Designing a nanobody against a Mobiluncus mulieris RelE/ParE family toxin

A phenylalanine in a loop, flanked by valine and glycine, marks the binding site on this type II toxin-antitoxin system RelE/ParE family toxin from Mobiluncus mulieris. All structures and binding changes here are computed predictions, not laboratory measurements.

Target: MIWKTKYTGEAYKQLRKMDKTAARRVESYVNELSSLNDPRQRGKALTGVFGGLWRYQVGDYRVICKIIDGELTVIVIRIAHRSRAYRE

Starting nanobody: QLQLVESGGGLVQAGGSMRLSCAASGSFDDGSMGWHRQAPGKQRELVAAILLDLTYYDDSVKGRFTISRDNTKNTVYLQMNSLKVEDTAVYYCAREARENGKLVTYWGQGTQVTVSS

Predicted starting complex, target first:
């Protein structure tokens, strides 16, 4: 099954601000999701305030996504460094 | 004890506007707040959220709804414009607070929004 991957404008802006090596790792990771039967085979569901979204850990970064099954699409909506007080 | 006080729901005609408010007592995490809704017969869904510096909107409300906050009043708002019958739902405020070093999510009791044609 082939999933489409997309970035919101905000996620793309964050990607451009990141260290280039880290940004390439994030992009590569997201591209690999397209070949999974279900992108939820990796990562972890968010709960609480952001319930319904999905997150992945890529090095020191968290990648937050919306997964749309009916469109077979993973949308990256935010990329954040885990040192910004995300301790899970 | 931390509490959330929701206000602003009610009946509105399609095309109209409404603002929901969620005032908090006590200290909540600045970067983590949001609104969910649950329409009859459907699962609760995320409508809008503030995650650190970034706002998120569901595609069905993008361009019509605006989430904002007033830190001086410790209040989160959801401004809803160009309302549609499909926006009819119970709306829930969600906010995070730190308890014993862990983030805990608090929910409002919900406020009904009914959009009539």
């Amino acid at each position: 099954m082939i999933w489409k991957t997309k970035y919101t404008g905000e996620a793309y802006k964050q990607l451009r601000k990141m260290d280039k090596t880290a940004a390439r790792r994030v992009e590569s990771y997201v591209n690999e999701l397209s070949s999974l039967n279900d992108p939820r085979q990796r990562g972890k569901a968010l709960t609480g305030v952001f319930g319904g979204l999905w997150r992945y850990q890529v090095g020191d970064y968290r990648v937050i996504c919306k997964i749309i099954d009916g469109e077979l699409t993973v949308i990256v909506i935010r990329i954040a460094h885990r040192s910004r007080a995300y301790r899970e | 004890q931390l509490q959330l006080v929701e206000s602003g729901g009610g009946l509105v005609q399609a095309g109209g506007s409404m603002r929901l408010s969620c005032a908090a007592s006590g200290s909540f995490d600045d970067g983590s707040m949001g609104w969910h809704r649950q329409a009859p017969g459907k699962q609760r869904e995320l409508v809008a959220a503030i995650l650190l510096d970034l706002t998120y909107y569901d595609d069905s409300v993008k361009g019509r709804f605006t989430i904002s906050r007033d830190n001086t009043k410790n209040t989160v708002y959801l401004q809803m414009n160009s309302l549609k019958v499909e926006d009819t739902a119970v709306y829930y405020c969600a906010r995070e607070a730190r308890e014993n070093g862990k983030l805990v999510t608090y929910w409002g009791q919900g406020t009904q929004v009914t959009v009539s044609s």

That phenylalanine is target F50, which the starting binder meets with CDR1, CDR2 and framework residues. Numbering runs sequentially along each chain, without an antibody scheme. Each variant adds binder mutations to the best design so far.

Binder L51 touches target F50 and R78, and binder Y56 touches target L53 and I77. What happens to binding with L51M and Y56M?

Result: Binding probably stays level, so the starting design stays. The binder docks differently, with both methionines on target F50 and M51 also reaching target L46.

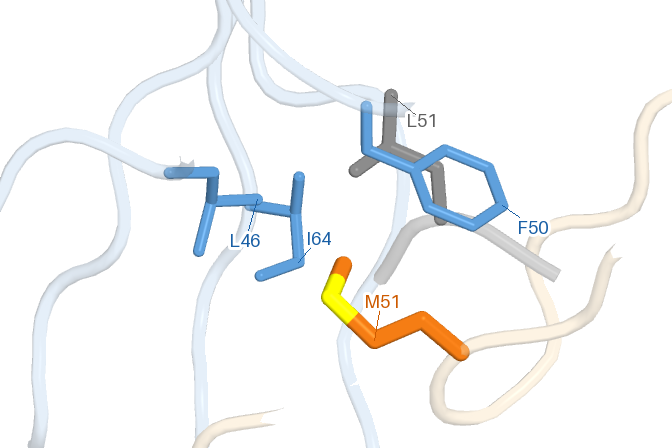
L51M near target L46, F50 and I64, with the old side chain gray, the new one orange and target residues blue. Only one of the repeated predictions is pictured each time, with dashes for its possible hydrogen bonds; a bond that most other predictions lack is treated as absent in the text.

Binder G34 grazes target V49, L51 lies against target F50 and R78, and T105 meets target G48. Are G34V, L51M and T105N likely to make the binder stickier?

Result: No, likely unchanged. In an altered pose, M51 touches target L46, F50 and I64, while V34 and N105 make no lasting contact.

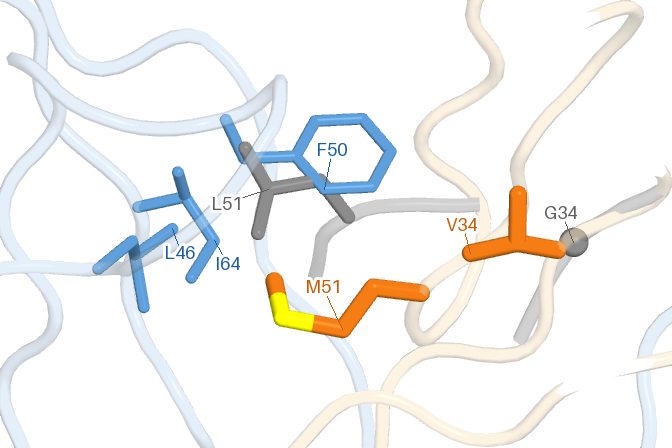
L51M and G34V with target L46, F50 and I64.

Binder S32 rests on target F50, and Y56 on target L53 and I77. Should S32K with Y56G be avoided?

Result: Yes, predicted binding drops. No reliable pose emerges. Lysine may crowd target F50, or glycine may leave the hydrophobic patch bare.

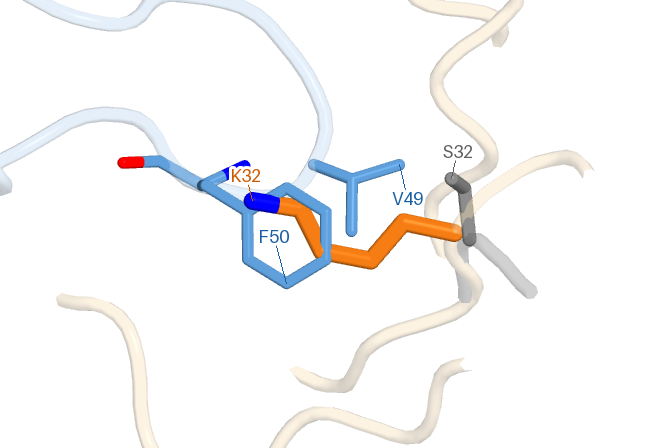
S32K with target V49 and F50.

Binder L52 touches target Y86, while Y56 covers target L53 and I77. What happens to binding with L52Q and Y56F?

Result: Binding probably stays level. The pose is uncertain, so contacts cannot explain why.

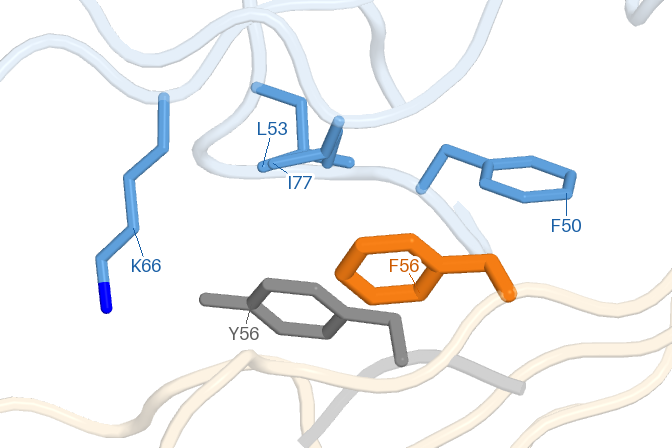
Y56F with target F50, L53, K66 and I77.

Binder M33 brushes target V49, and E96 presses against it. Are M33V and E96Y likely to make the binder stickier?

Result: No, likely less sticky. The binder cannot be placed reliably. Tyrosine may be too bulky here, or valine may disturb CDR1.

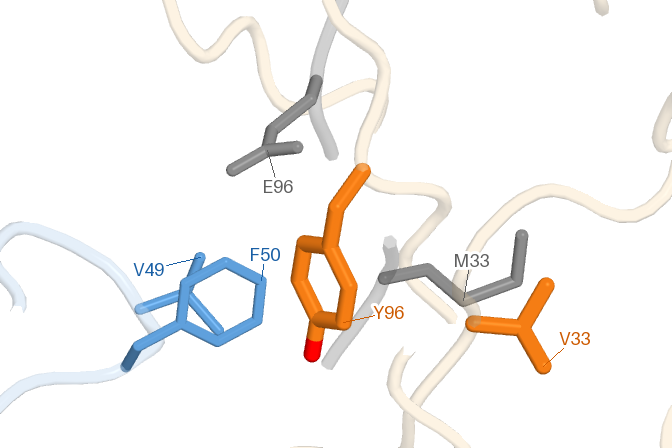
E96Y and M33V with target V49 and F50.

Binder D58 forms a salt bridge with target K66, while R98 has no stable partner. Should D58S with R98L be avoided?

Result: Not necessarily; the pair is predicted to be neutral. The pose shifts and the bridge disappears, perhaps offset by L98 settling against target A45 and T47.

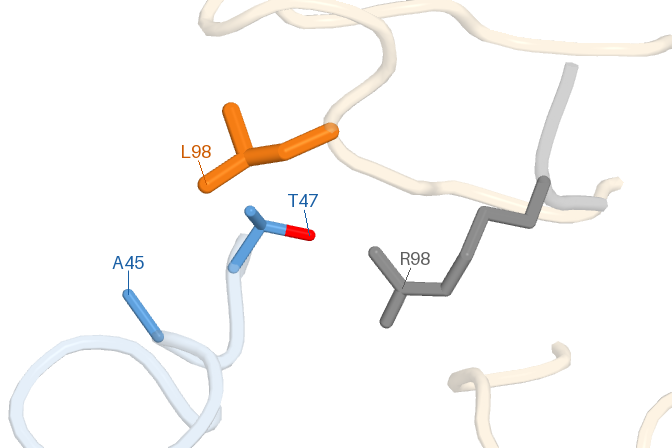
R98L with target A45 and T47.

Binder L54 touches target E10 and R78, and E96 touches target V49. What happens to binding with L54F and E96D?

Result: Binding probably improves greatly, and both mutations carry forward. F54 contacts target F50 and R78. D96 still touches target V49 and adds a hydrogen bond to its backbone, though binder A94 loses contact with that valine. An aromatic ring can suit both phenylalanine and arginine neighbors, and the shorter acid may align better with the backbone. Either mutation could account for the gain.

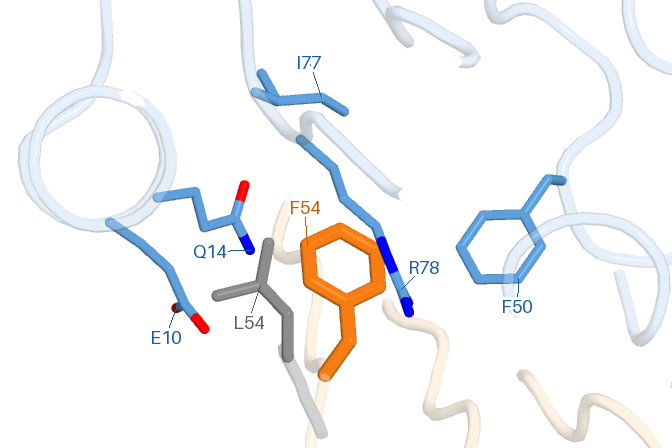
L54F with target E10, Q14, F50, I77 and R78.

Binder F28 and D29 make no lasting contact, while S32 now touches target V49 and F50. Are F28S, D29G and S32A likely to make the binder stickier?

Result: Yes, likely stickier, and all three are kept. A32 retains serine's contacts and adds target Y86. Binder D96 gains a hydrogen bond to that tyrosine, and L103 reaches target Y86 and E88. Alanine may suit these largely nonpolar surroundings, although the other mutations could help by reshaping CDR1.

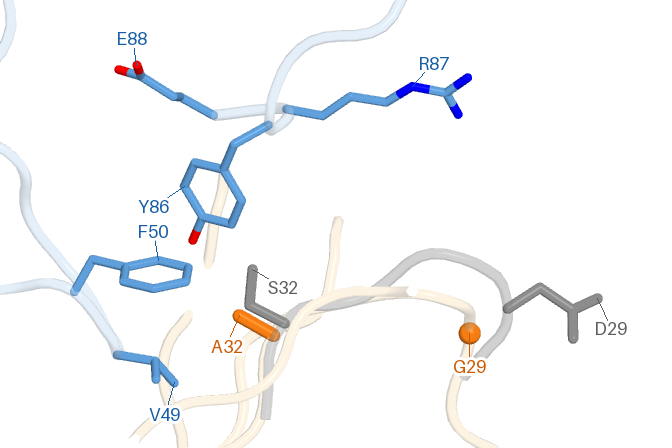
S32A and D29G with target V49, F50, Y86, R87 and E88.

Neither binder D30 nor T55 steadily touches the target. Should D30N with T55I be avoided?

Result: Not necessarily; the expected effect is neutral, and neither is kept. The new side chains also stay clear of the target.

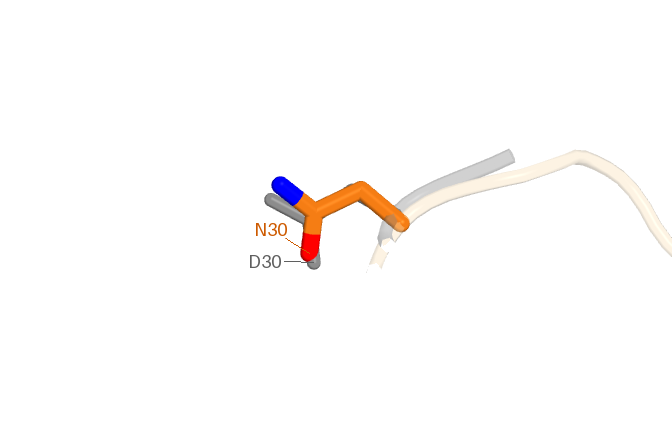
D30N, with no target residue close enough to draw.

Binder R95 grazes target V49, and L103 lies against target Y86 and E88. What happens to binding with R95I and L103D?

Result: Binding probably improves, and both join the best design so far. I95 still only grazes target V49, but D103 and D96 now both form salt bridges with target R87. The backbone of binder A32 also hydrogen bonds to target Y86. Pairing acids with the arginine plausibly explains the gain, though R95I may help by removing a nearby positive charge.

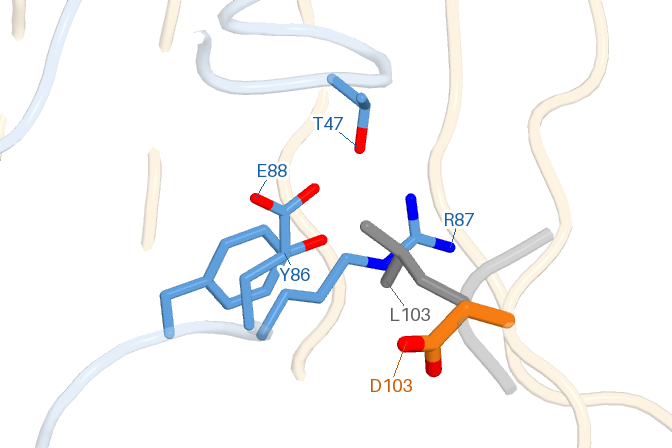
L103D with target T47, Y86, R87 and E88.

Binder G31 brushes target Y86, Y56 covers target L53 and I77, and I95 brushes target V49. Are G31N, Y56R and I95L likely to make the binder stickier?

Result: No, likely far less sticky. In a changed pose, R56 touches target F50 and hydrogen bonds to the target V49 backbone, while N31 and L95 lack stable contacts. A charged side chain may suit the tyrosine's hydrophobic patch poorly.

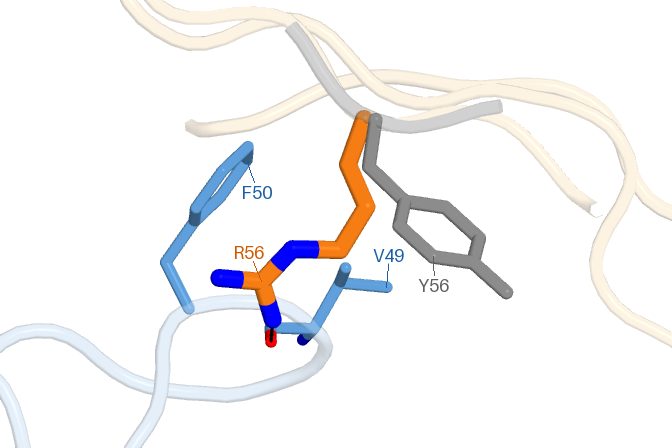
Y56R with target V49 and F50.

Binder A49 touches target F50, F54 meets target F50 and R78, and Y56 covers target L53 and I77. Should combining A49R, F54E and Y56I be avoided?

Result: Yes, predicted binding drops sharply. With no dependable pose, crowding by arginine and the loss of aromatic packing are only possible explanations.

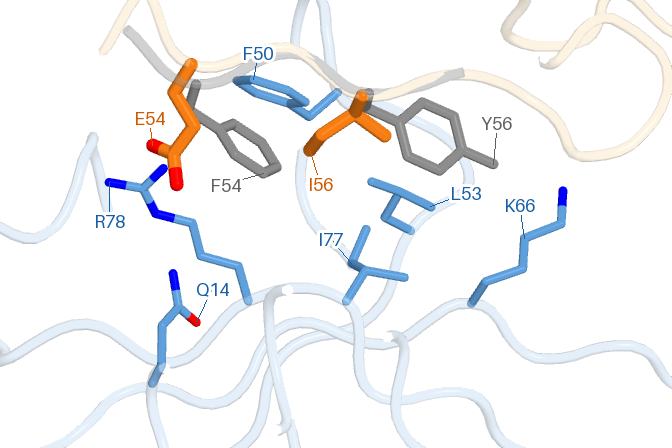
F54E and Y56I with target F50, L53, I77 and R78.

Binder A49, A94 and T105 touch target F50, V49 and G48, respectively. What happens to binding with A49R, A94V and T105F?

Result: Binding probably deteriorates badly, and the pose is unresolved. Each mutation adds bulk, which may leave too little room for the target loop.

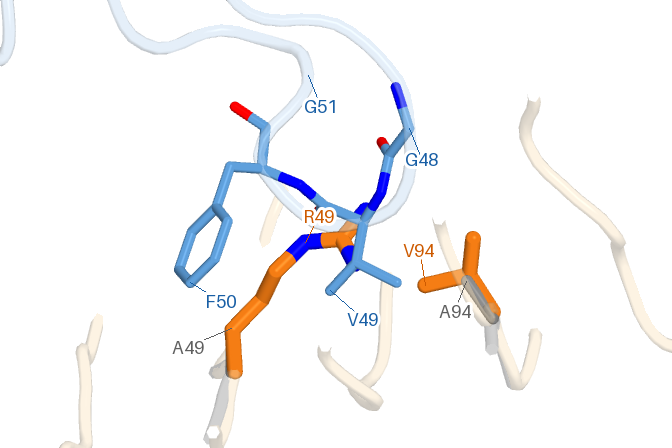
A49R and A94V with target G48, V49, F50 and G51.

Binder Y56 covers target L53 and I77, while D96 touches target G48 and bonds with target V49, Y86 and R87. Are Y56V and D96R likely to make the binder stickier?

Result: No, likely less sticky. V56 touches target F50 and I77. R96 trades aspartate's network for a hydrogen bond to the target E88 backbone, and binder A32 loses target Y86. These losses seem to outweigh new packing elsewhere.

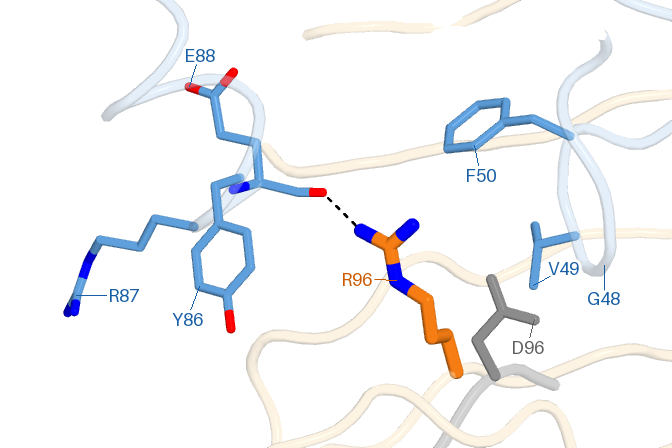
D96R with target V49, Y86, R87 and E88.

Binder A94 rests on target V49, I95 grazes it, and D96 links it to target Y86 and R87. Should combining A94F, I95L and D96Q be avoided?

Result: Yes, expected binding falls steeply. No trustworthy pose appears. Phenylalanine may crowd target V49, and glutamine lacks the charge for a salt bridge.

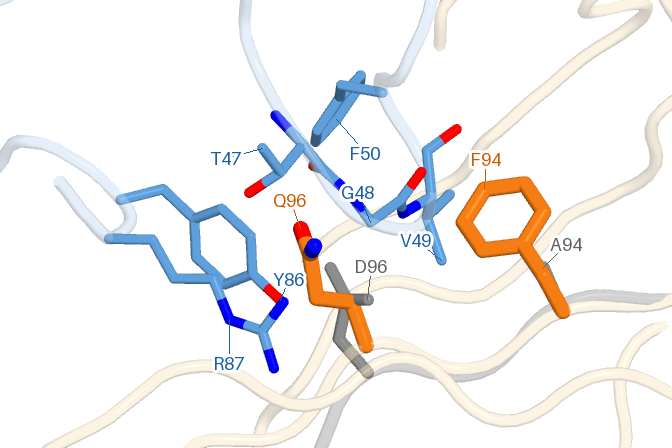
D96Q and A94F with target V49, F50, Y86 and R87.

Binder Y56 sits on target L53 and I77, and D96 holds target V49, Y86 and R87. What happens to binding with Y56L and D96G?

Result: Binding probably deteriorates greatly. L56 keeps the tyrosine's partners, but G96 only grazes target V49. Binder A32 loses target Y86, and A97 loses its backbone hydrogen bond to target R87, although T55 gains one to target R78. Losing the aspartate is the likelier cause.

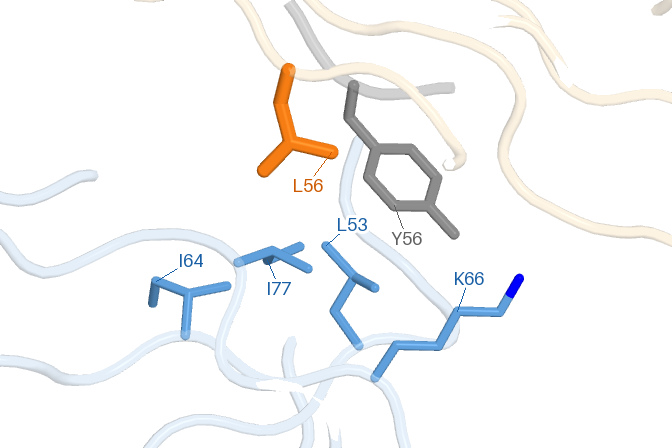
Y56L with target L53, I64, K66 and I77.

The best design overall carries F28S, D29G, S32A, L54F, R95I, E96D and L103D. Its interface is confidently modelled, and it is predicted to bind far better than the start.

Final nanobody: QLQLVESGGGLVQAGGSMRLSCAASGSSGDGAMGWHRQAPGKQRELVAAILLDFTYYDDSVKGRFTISRDNTKNTVYLQMNSLKVEDTAVYYCAIDARENGKDVTYWGQGTQVTVSS

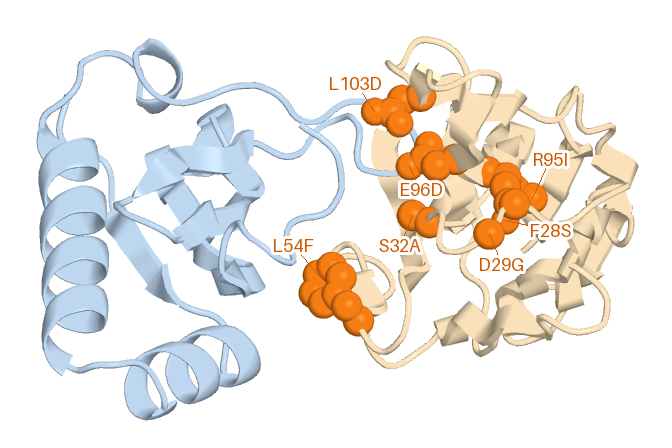
The final complex, with the target pale blue, the binder pale orange and side chains that differ from the start as orange spheres.

The predictions favor a nonpolar cradle around target V49 and F50, with small side chains at binder 32, 49 and 94, leucines at 46 and 51, and an aromatic ring at 54. A large hydrophobic side chain such as binder Y56 suits target L53 and I77, and binder H36 supplies a hydrogen bond to the target V49 backbone.

They also favor acids in CDR3: aspartate at binder 96 links the target V49 backbone, Y86 and R87, and another at 103 shares that arginine. They disfavor variants that add bulk at binder 32, 49 or 94, put glycine or arginine at 56, or replace F54 or D96. Because every variant combines mutations, these preferences at single positions remain inferences.